# Reshaping an antibody Fv against a LuxR-type helix-turn-helix protein

The starting design was an antibody Fv modelled against an HTH LuxR-type domain-containing protein from Actinomycetes.

Target: MRAARLGPPTGADAQIAVTIEESTATERTAVFARACGLGVRERELLHHLSTGADTRTVAARMFLSGNTVQDHLKSIFDKTGTRSRRALLSRVLGTA

Starting Fv: VH: EVQLQQSGTVLARPGASVKMSCEASGYTFTDSSIHWLKKRPGQGLEWIGTIFLSWDSTSYNQRFKGKAKLTAVTSTSTAYMELSSLTNEDSAVYYCTRYDTSYRPATAFQYWGQGTTLTVSS VL: DIQMTQTTSSLSASLGDRVTISCRASQDISKTLTWYQQKPDGTVKLLIYYASKLYSGVPSRFSGSGSGTDYSLTISNLEQEDVANYFCQQNLKDPFTFGGGTKLEIK

This is the structural model for those sequences.
């Protein structure tokens, strides 16, 4: 469970709760990527996926072709032992 | 103004170990990593590896595993590279670089240190 | 590993000239190619990313082109400040690899 209490999303308390959750997801993503031996571009890709970006948005942000994004995803799946984006994100975000 | 300040020239004997530093300064960080590169005369640059300053997480070029060890001290924003079991092939200029993910397209090595020269002689 | 090759190691040209520097990858890198300029004082600047996109603050006389395995950096209206070593780098995947460089001199 994240450290901050999640009340109604108003004012500074809501911003604090959102910031804490993003930091925790980023930390979990980094730990997971290290444990699975992901390369630099694969870690970038995983980070963007963990923030909810779709693959078209990821390709634009990383300056990669769509086909290259799919190739990196396949490599990530092989290294992590996952079969889908949903399974991958379940492992990374700690909902599994 | 991101700046990377590297430690000074190193003279070493074969078989020794050396540790060099790369101090990052600047205030525009949301994600920070330091990459290390090797440049020998007459050869292209070689990527040694990457360290992520926040989580002691590394990624190495397979050719440098066991040769190079990357560490960092996050409170001082300083990355270190230790080279072990030195040989003449380790004589080179070593660069640290920073990959900017905050305000600019994340594409490549935007910020470079001035280089550290290592000379290994018997 | 992806090999990056710049077959021309040095190039001489006159002020105002247009020069083209080539870089070849050993496999398709889908435009994930970056060009750098290293000045004689050792400072390195990023010029071009994603094969053809100009980095912020870089003069428009620099341009990049190419796809697949073959890429080029073009410098139009050559100026004295363009004396430098130019090298390419693939940013597709680990290990990142670099061309050997092309040193540009002004006659």
């Amino acid at each position: 469970m994240r450290a901050a209490r999640l009340g109604p999303p108003t004012g500074a308390d809501a911003q604090i709760a959102v910031t804490i959750e993003e930091s925790t997801a980023t930390e979990r993503t980094a730990v997971f990527a290290r444990a699975c031996g992901l390369g630099v571009r694969e870690r970038e890709l995983l980070h963007h996926l963990s923030t909810g970006a779709d693959t078209r948005t990821v390709a634009a942000r990383m300056f990669l072709s769509g086909n290259t994004v799919q190739d990196h995803l396949k490599s990530i799946f092989d290294k992590t032992g996952t079969r889908s984006r949903r399974a991958l994100l379940s492992r990374v975000l700690g909902t599994a | 103004e991101v700046q990377l300040q590297q430690s000074g020239t190193v003279l070493a004997r074969p078989g020794a170990s050396v540790k060099m530093s790369c101090e990052a300064s600047g205030y525009t960080f949301t994600d920070s990593s330091i990459h290390w590169l090797k440049k020998r005369p007459g050869q292209g640059l070689e990527w040694i590896g990457t360290i992520f300053l926040s989580w002691d997480s590394t990624s190495y070029n397979q050719r440098f595993k066991g040769k190079a060890k990357l560490t960092a001290v996050t409170s001082t924003s300083t990355a270190y590279m230790e080279l072990s079991s030195l040989t003449n092939e380790d004589s080179a200029v070593y660069y640290c670089t920073r990959y900017d993910t905050s305000y600019r397209p994340a594409t490549a090595f935007q910020y470079w240190g001035q280089g550290t020269t290592l000379t290994v002689s018997s | 590993d992806i090999q990056m090759t710049q077959t021309t190691s040095s190039l001489s040209a006159s002020l105002g000239d247009r020069v083209t520097i080539s870089c070849r990858a050993s496999q398709d890198i889908s435009k994930t190619l970056t060009w750098y300029q290293q000045k004689p004082d050792g400072t390195v600047k990023l010029l071009i990313y994603y094969a053809s996109k100009l980095y912020s603050g870089v003069p428009s006389r620099f341009s990049g082109s190419g796809s697949g395995t073959d890429y080029s950096l073009t410098i139009s209206n050559l100026e004295q400040e363009d004396v430098a070593n130019y090298f390419c780098q693939q940013n597709l995947k680990d290990p990142f690899t670099f061309g050997g460089g092309t040193k540009l001199e002004i006659k």

Every structure and binding outcome here was computed, not measured. Numbering is sequential along each chain. Antibody residues are marked VH or VL, and unmarked residues are the target's.

CDR-H2 lay against the helices bearing Thr26, Ala30 and Arg43, while CDR-L3 covered Gly39, Val40 and Arg41. CDR-H3 reached Glu44 and joined CDR-L2 around Phe63, on a target loop. Each round was compared with the incumbent, the best design so far.

## Round 1: VH Ser57Asp, Tyr99Lys, Thr101Ile

The swaps were aspartate in place of VH Ser57, lysine in place of VH Tyr99 and isoleucine in place of VH Thr101. The serine had hydrogen-bonded to Arg43 and the tyrosine to Glu44; the threonine had no steady partner.

As far as predicted binding went, the set was beneficial and became the incumbent. The aspartate formed salt bridges with Arg34 and Arg43, and the lysine with Glu44, despite nearby Arg41. The isoleucine grazed His48. Matching charges plausibly helped.

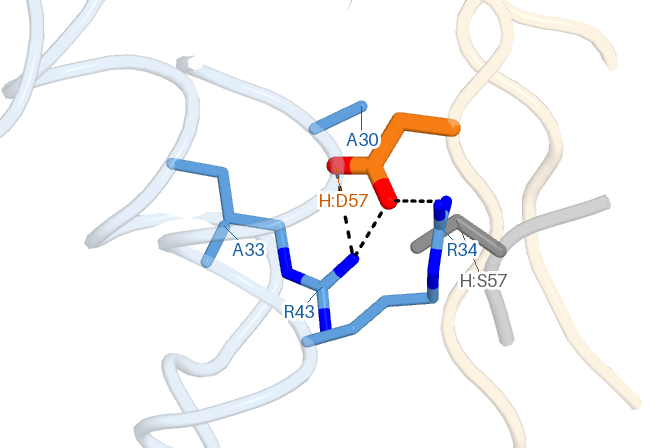
Aspartate in place of VH Ser57 near Ala30, Arg34 and Arg43, with the old side chain gray, the new orange and the target blue. Here and below, any dashes link polar atoms that lie close in one sampled model; the description keeps to bonds found in a majority of the models.

## Round 2: VH Asp56Leu, Ala106Tyr; VL Tyr50Met

Leucine went in place of VH Asp56, which brushed Arg34, and tyrosine in place of VH Ala106, which brushed Arg61 and Phe63. Methionine replaced VL Tyr50, which lay against Phe63 and Leu64.

As I read the prediction, this was a loss for binding. The leucine touched nothing steadily, while the other contacts persisted. Removing an acid near arginine, or a ring beside Phe63, may have cost something.

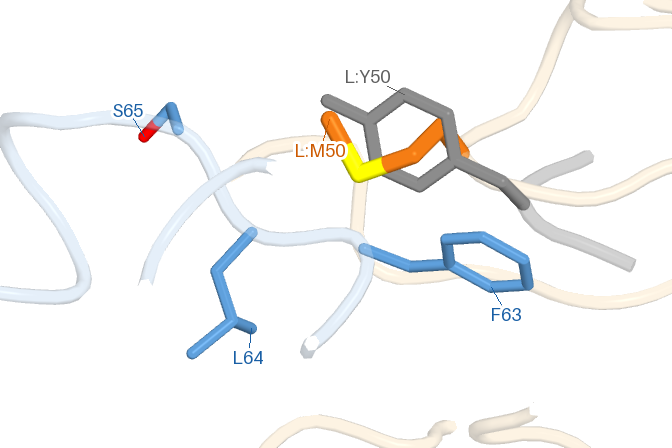
Methionine in place of VL Tyr50, with Phe63, Leu64 and Ser65.

## Round 3: VL Tyr50Met, Asn91Ile, Asp94Gly

Methionine in place of VL Tyr50, beside Phe63, came with isoleucine in place of VL Asn91 and glycine in place of VL Asp94. The asparagine's backbone had bonded to Arg41, and the aspartate to Val40's backbone.

Swapping these in left a far weaker predicted binder, with no reliable placement on the target. Glycine cannot make a side-chain hydrogen bond, which offered one possible explanation.

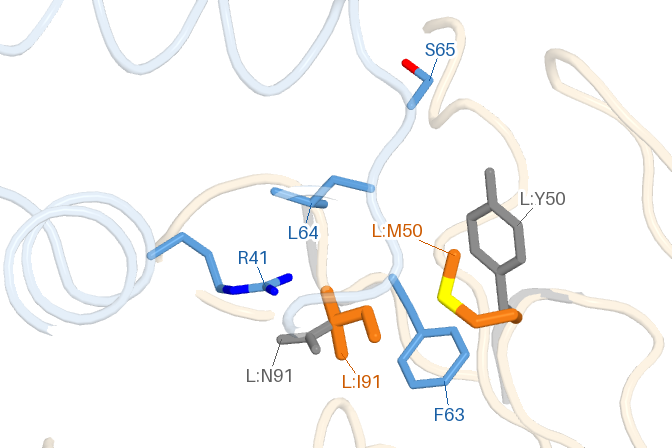
Methionine at VL 50 and isoleucine at VL 91, laid onto the earlier pose near Arg41, Phe63 and Leu64.

## Round 4: VL Tyr50Phe, Leu92Phe, Phe96Tyr

Phenylalanine went in place of both VL Tyr50, beside Phe63, and VL Leu92, whose backbone bonded to His72. Tyrosine replaced VL Phe96, which rested on Val40 and Arg41.

Here the swaps sharply lowered predicted binding. No trustworthy pose emerged, so contacts could not identify the cause.

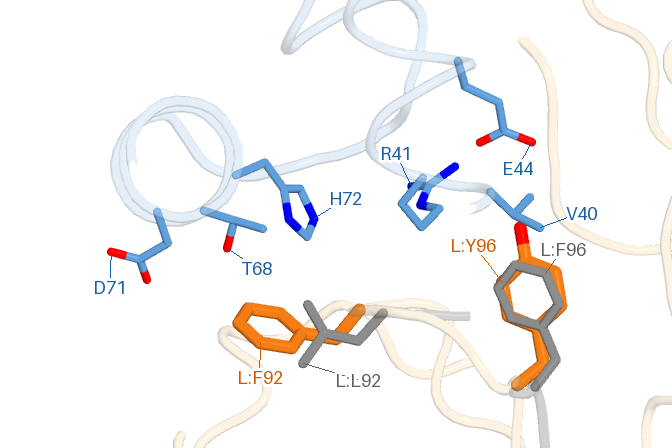
Tyrosine at VL 96 and phenylalanine at VL 92, with Val40, Arg41, Thr68 and His72.

## Round 5: VH Arg104Gly; VL Tyr49Phe

I compared glycine in place of VH Arg104, which grazed Arg61, together with phenylalanine in place of framework VL Tyr49, which sat against Phe63.

The modelled variant looked likely to bind more tightly and became the incumbent. The phenylalanine kept its contact, and the glycine skimmed Arg61 and Phe63. Relief of repulsion between arginines was plausible, though neither swap was isolated.

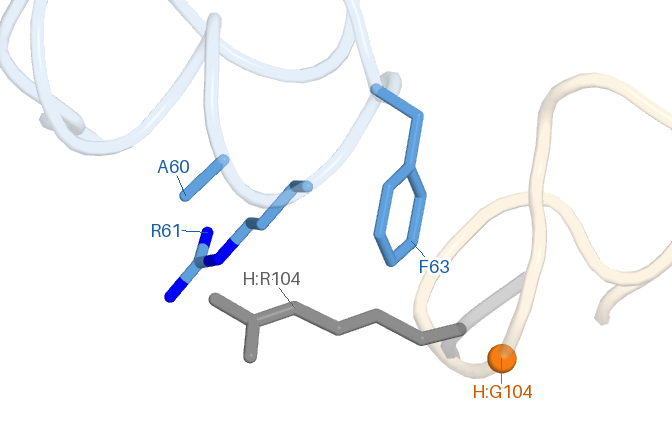
Glycine in place of VH Arg104, with Ala60, Arg61 and Phe63.

## Round 6: VH Ser54Arg, Ser59Glu; VL Asp94Glu

Arginine went in place of VH Ser54, which brushed Thr26, and glutamate in place of VH Ser59, which brushed Val40 and Arg43. Another glutamate replaced VL Asp94, seated on Gly39 and Val40.

The variant was predicted to bind far less strongly. The arginine paired with Glu27 and VH Glu59 met Val40. VL Glu94 kept the hydrogen bond but no longer nestled against Val40, perhaps being too long.

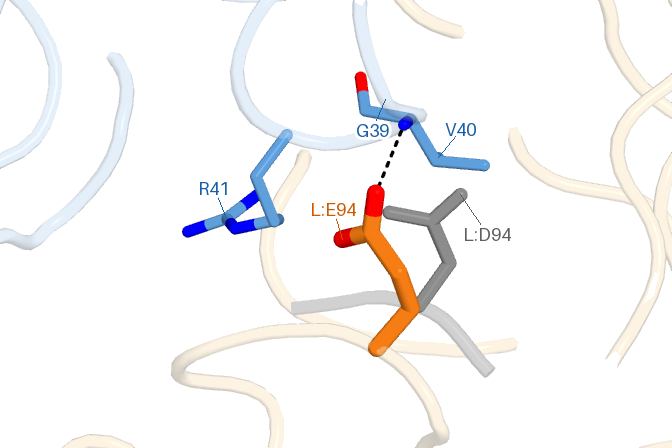
Glutamate in place of VL Asp94, with Gly39, Val40 and Arg41.

## Round 7: VL Phe49Trp, Phe96Trp

Tryptophan went in place of VL Phe49, against Phe63, and VL Phe96, against Val40 and Arg41.

For predicted binding, the pair was strongly detrimental. Both rings kept their partners, but VH Phe52 lost touch with Glu44. The extra bulk may have shifted the fit.

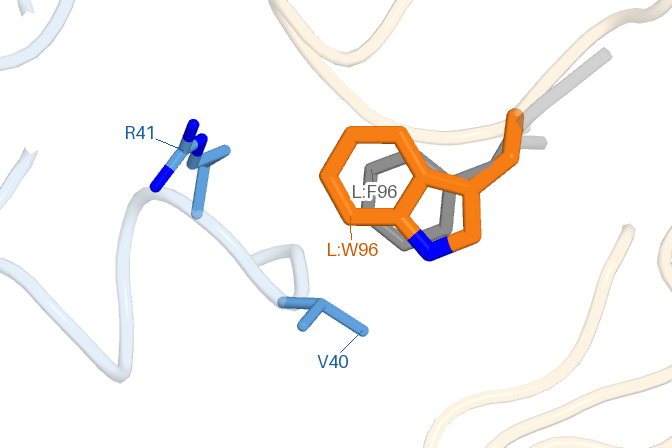
Tryptophan in place of VL Phe96, with Val40 and Arg41.

## Round 8: VH Gly104Arg; VL Asp94Glu

Arginine returned in place of VH Gly104, near Arg61 and Phe63, alongside glutamate in place of VL Asp94, on Gly39 and Val40.

I saw a large computed loss for binding. The arginine grazed Arg61, and the glutamate again gave up packing against Val40. That repetition cast suspicion on the longer acid, although the arginine may have contributed.

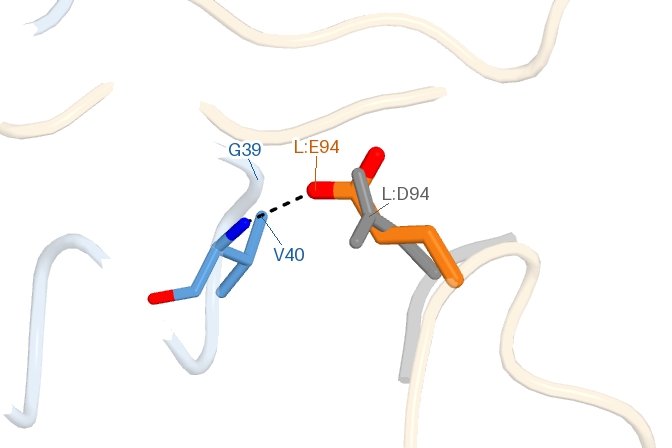
Glutamate in place of VL Asp94, beside Gly39 and Val40.

## Round 9: VH Thr50Ile; VL Phe96Tyr

Isoleucine in place of VH Thr50, which skimmed Val40, accompanied tyrosine in place of VL Phe96, on Val40 and Arg41.

These swaps left a much weaker predicted binder. Both new side chains pressed on Val40, possibly crowding it. Every enlargement of VL Phe96 had now accompanied a large loss.

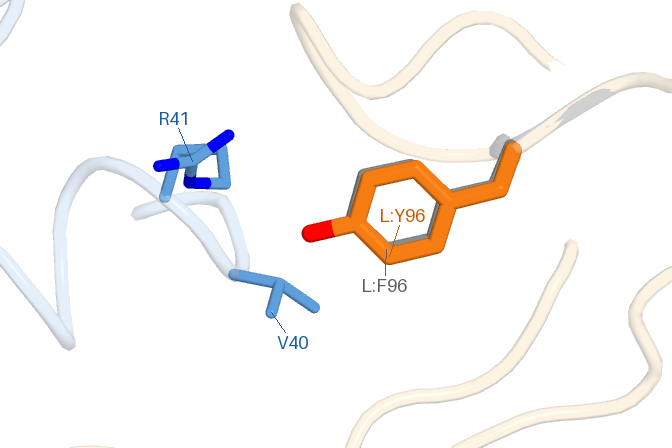
Tyrosine in place of VL Phe96, with Val40 and Arg41.

## Round 10: VH Asp57Thr, Gly104Tyr, Pro105Lys

Threonine went in place of VH Asp57, the partner of Arg34 and Arg43. Tyrosine replaced VH Gly104 and lysine replaced VH Pro105, both of which brushed Phe63.

Here predicted binding held about steady, and the incumbent stayed. The threonine touched Arg34 without either salt bridge, the tyrosine grazed Phe63 and the lysine found no partner. New packing of VH Tyr103 on Arg61 may have compensated.

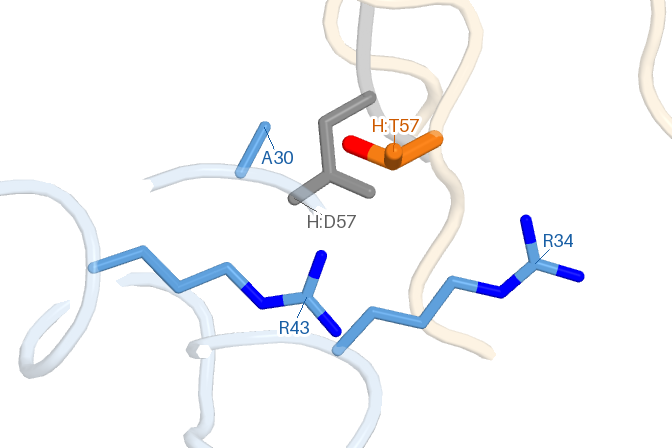
Threonine in place of VH Asp57, with Ala30, Arg34 and Arg43.

## Round 11: VH Phe52Leu, Ala106Pro

Leucine went in place of VH Phe52, which covered Val40, Arg43 and Glu44, and proline in place of VH Ala106, loosely touching Arg41 and the Phe63 region.

The modelled variant seemed likely to bind about as tightly as the incumbent and was set aside. The leucine lost those contacts, while the proline settled against Arg61, Met62 and Phe63, perhaps an even trade.

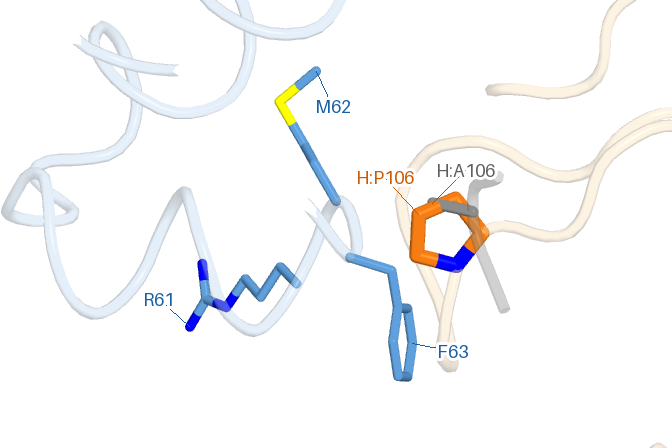
Proline in place of VH Ala106, with Arg61, Met62 and Phe63.

## Round 12: VH Ser102Thr; VL Asn91Arg

Threonine in place of VH Ser102, which brushed His47 and His48, came with arginine in place of VL Asn91, whose backbone held Arg41.

The variant was expected to bind less strongly. The threonine grazed His47. The arginine kept the backbone bond and paired with Glu44, but repulsion from Arg41 may have outweighed that.

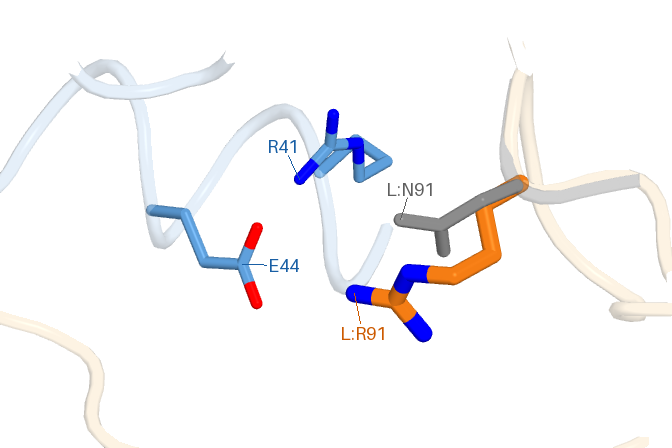
Arginine in place of VL Asn91, with Arg41 and Glu44.

## Round 13: VH Ser59Glu, Thr107Met; VL Leu92Tyr

Glutamate went in place of VH Ser59, near Val40 and Arg43, and methionine in place of VH Thr107, against Phe63. Tyrosine replaced VL Leu92, backbone-bonded to His72.

As for predicted binding, the set was severely detrimental. The glutamate paired with Arg43 and the tyrosine added Thr68, but the methionine left Phe63. That loss, or glutamate crowding Val40, could have been responsible.

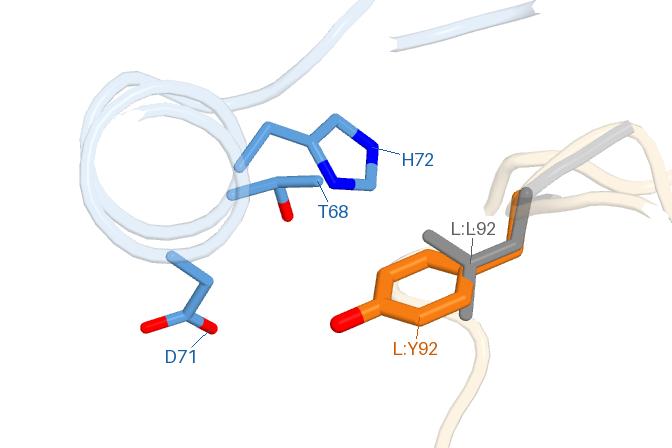
Tyrosine in place of VL Leu92, with Thr68, Asp71 and His72.

## Round 14: VH Thr58Pro, Thr107Asp

Proline went in place of VH Thr58, whose backbone bonded to Arg43, and aspartate in place of VH Thr107, against Phe63.

By my reading, this was a predicted gain for binding, and it became the incumbent. The aspartate bridged to Arg41 and touched Met62 and Phe63, plausibly outweighing its proximity to Glu44. The proline made no steady contact, but VH Ser59 and the backbone of VH Asp57 now bonded to Arg43.

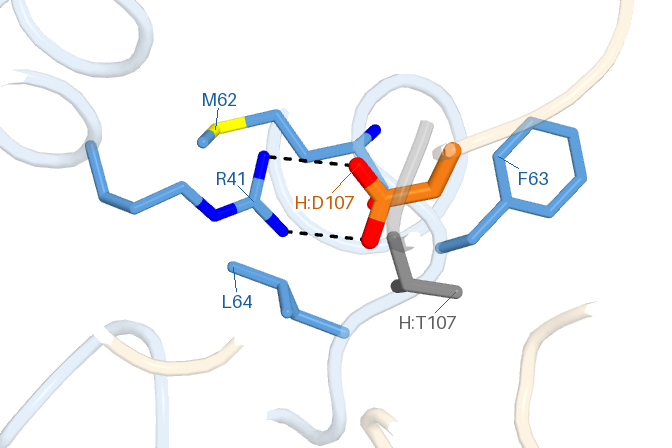
Aspartate in place of VH Thr107, with Arg41, Met62 and Phe63.

## Round 15: VH Ser102Glu; VL Ser30Lys

Glutamate went in place of VH Ser102, which grazed His48, and lysine in place of VL Ser30, which grazed Thr68.

The swaps left an about equally good predicted binder and were not kept. The glutamate stayed peripheral. The lysine paired with Asp71, a gain perhaps offset by lost backbone bonds to Arg43 and His72.

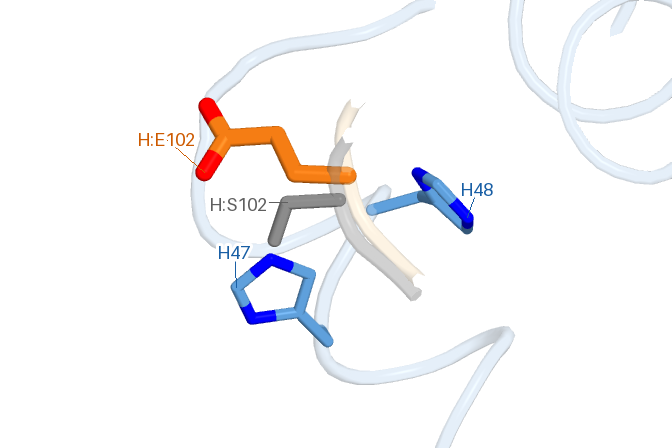
Glutamate in place of VH Ser102, with His47 and His48.

## Round 16: VH Ser102Glu; VL Ser30Lys, Lys93Tyr

The previous two swaps were repeated, adding tyrosine in place of VL Lys93, which brushed Arg41.

Here computed binding fell steeply. The tyrosine met His72 and the new lysine still reached Asp71, but VH Ser59 released Arg43. As the sole addition, the tyrosine appeared harmful in this combination.

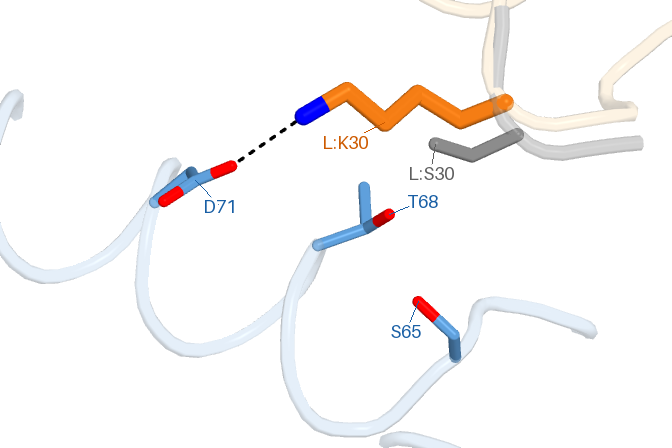
Lysine in place of VL Ser30, with Ser65, Thr68 and Asp71.

## Round 17: VH Tyr103Glu; VL Ser30Lys, Lys93Tyr

Both VL swaps were repeated with glutamate in place of VH Tyr103, which had no steady partner.

The modelled variant appeared to bind about as tightly as the incumbent, which stayed. The lysine met Asp71, the tyrosine met His72 and the glutamate remained free. Tyrosine at VL 93 thus seemed tolerable in some settings, for reasons the contacts left unclear.

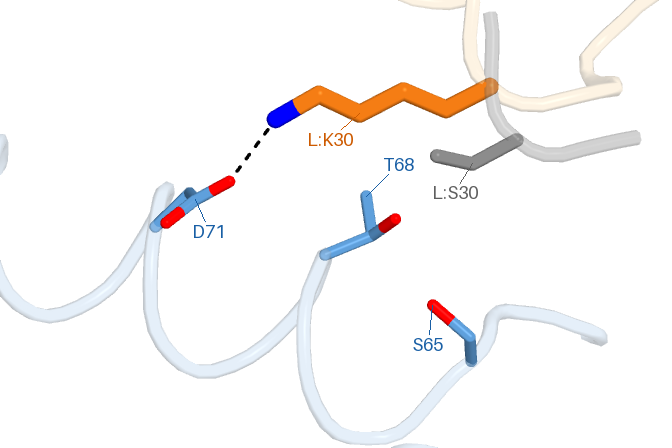
Lysine in place of VL Ser30, near Ser65, Thr68 and Asp71.

## Round 18: VH Ser102Glu; VL Thr32Ser

Glutamate in place of VH Ser102, beside His48, accompanied serine in place of VL Thr32, which skimmed Leu64.

The variant was predicted to bind far less strongly. The glutamate brushed His47, His48 and Thr51, and the serine still skimmed Leu64. Such small contact changes did not explain the drop.

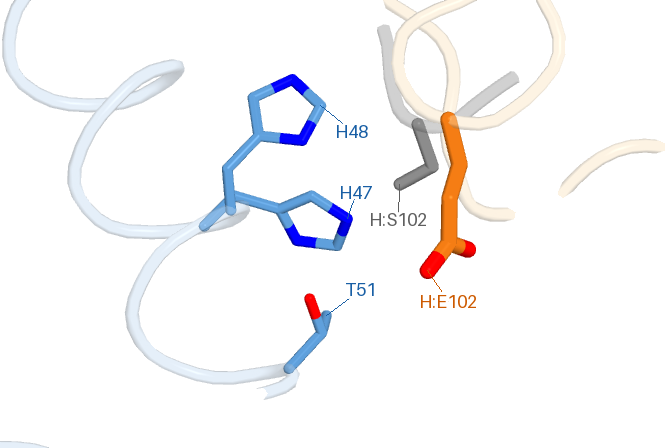
Glutamate in place of VH Ser102, with His47, His48 and Thr51.

## The resulting design

The round 14 design was best overall, with a confidently modelled interface and far better predicted binding than the start. It carried VH Asp57, Pro58, Lys99, Ile101, Gly104 and Asp107, plus VL Phe49.

Final Fv: VH: EVQLQQSGTVLARPGASVKMSCEASGYTFTDSSIHWLKKRPGQGLEWIGTIFLSWDDPSYNQRFKGKAKLTAVTSTSTAYMELSSLTNEDSAVYYCTRKDISYGPADAFQYWGQGTTLTVSS VL: DIQMTQTTSSLSASLGDRVTISCRASQDISKTLTWYQQKPDGTVKLLIFYASKLYSGVPSRFSGSGSGTDYSLTISNLEQEDVANYFCQQNLKDPFTFGGGTKLEIK

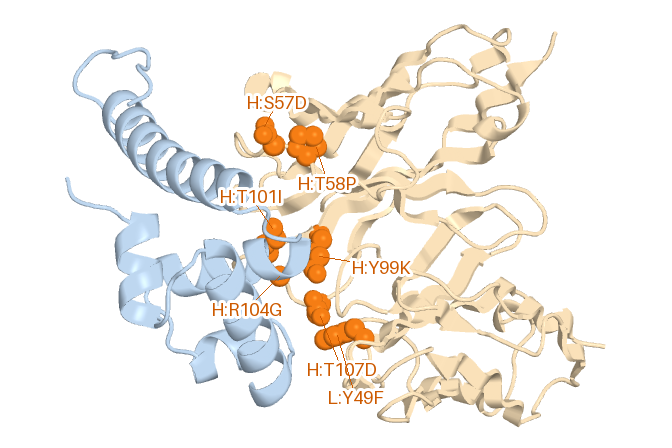
The final complex, with the target pale blue, the Fv pale orange and side chains differing from the start as orange spheres.

## What the target wanted

The predictions favored matched charges along the target's helices: aspartates at VH 56, 57 and 107 facing Arg43, Arg34 and Arg41, and lysine at VH 99 facing Glu44. Phe63 suited aromatic neighbours at VL 49 and 50. Around Val40, they favored keeping the short acid VL Asp94, the plain ring of VL Phe96 and a small VH Ser59. Swaps came in groups, so these preferences remained inferences.

The predictions argued against added bulk around Val40, arginine at VL 91 beside Arg41, and losing the VH 107 contact with Phe63. Extra salt bridges to Glu27 or Asp71 never accompanied a predicted gain.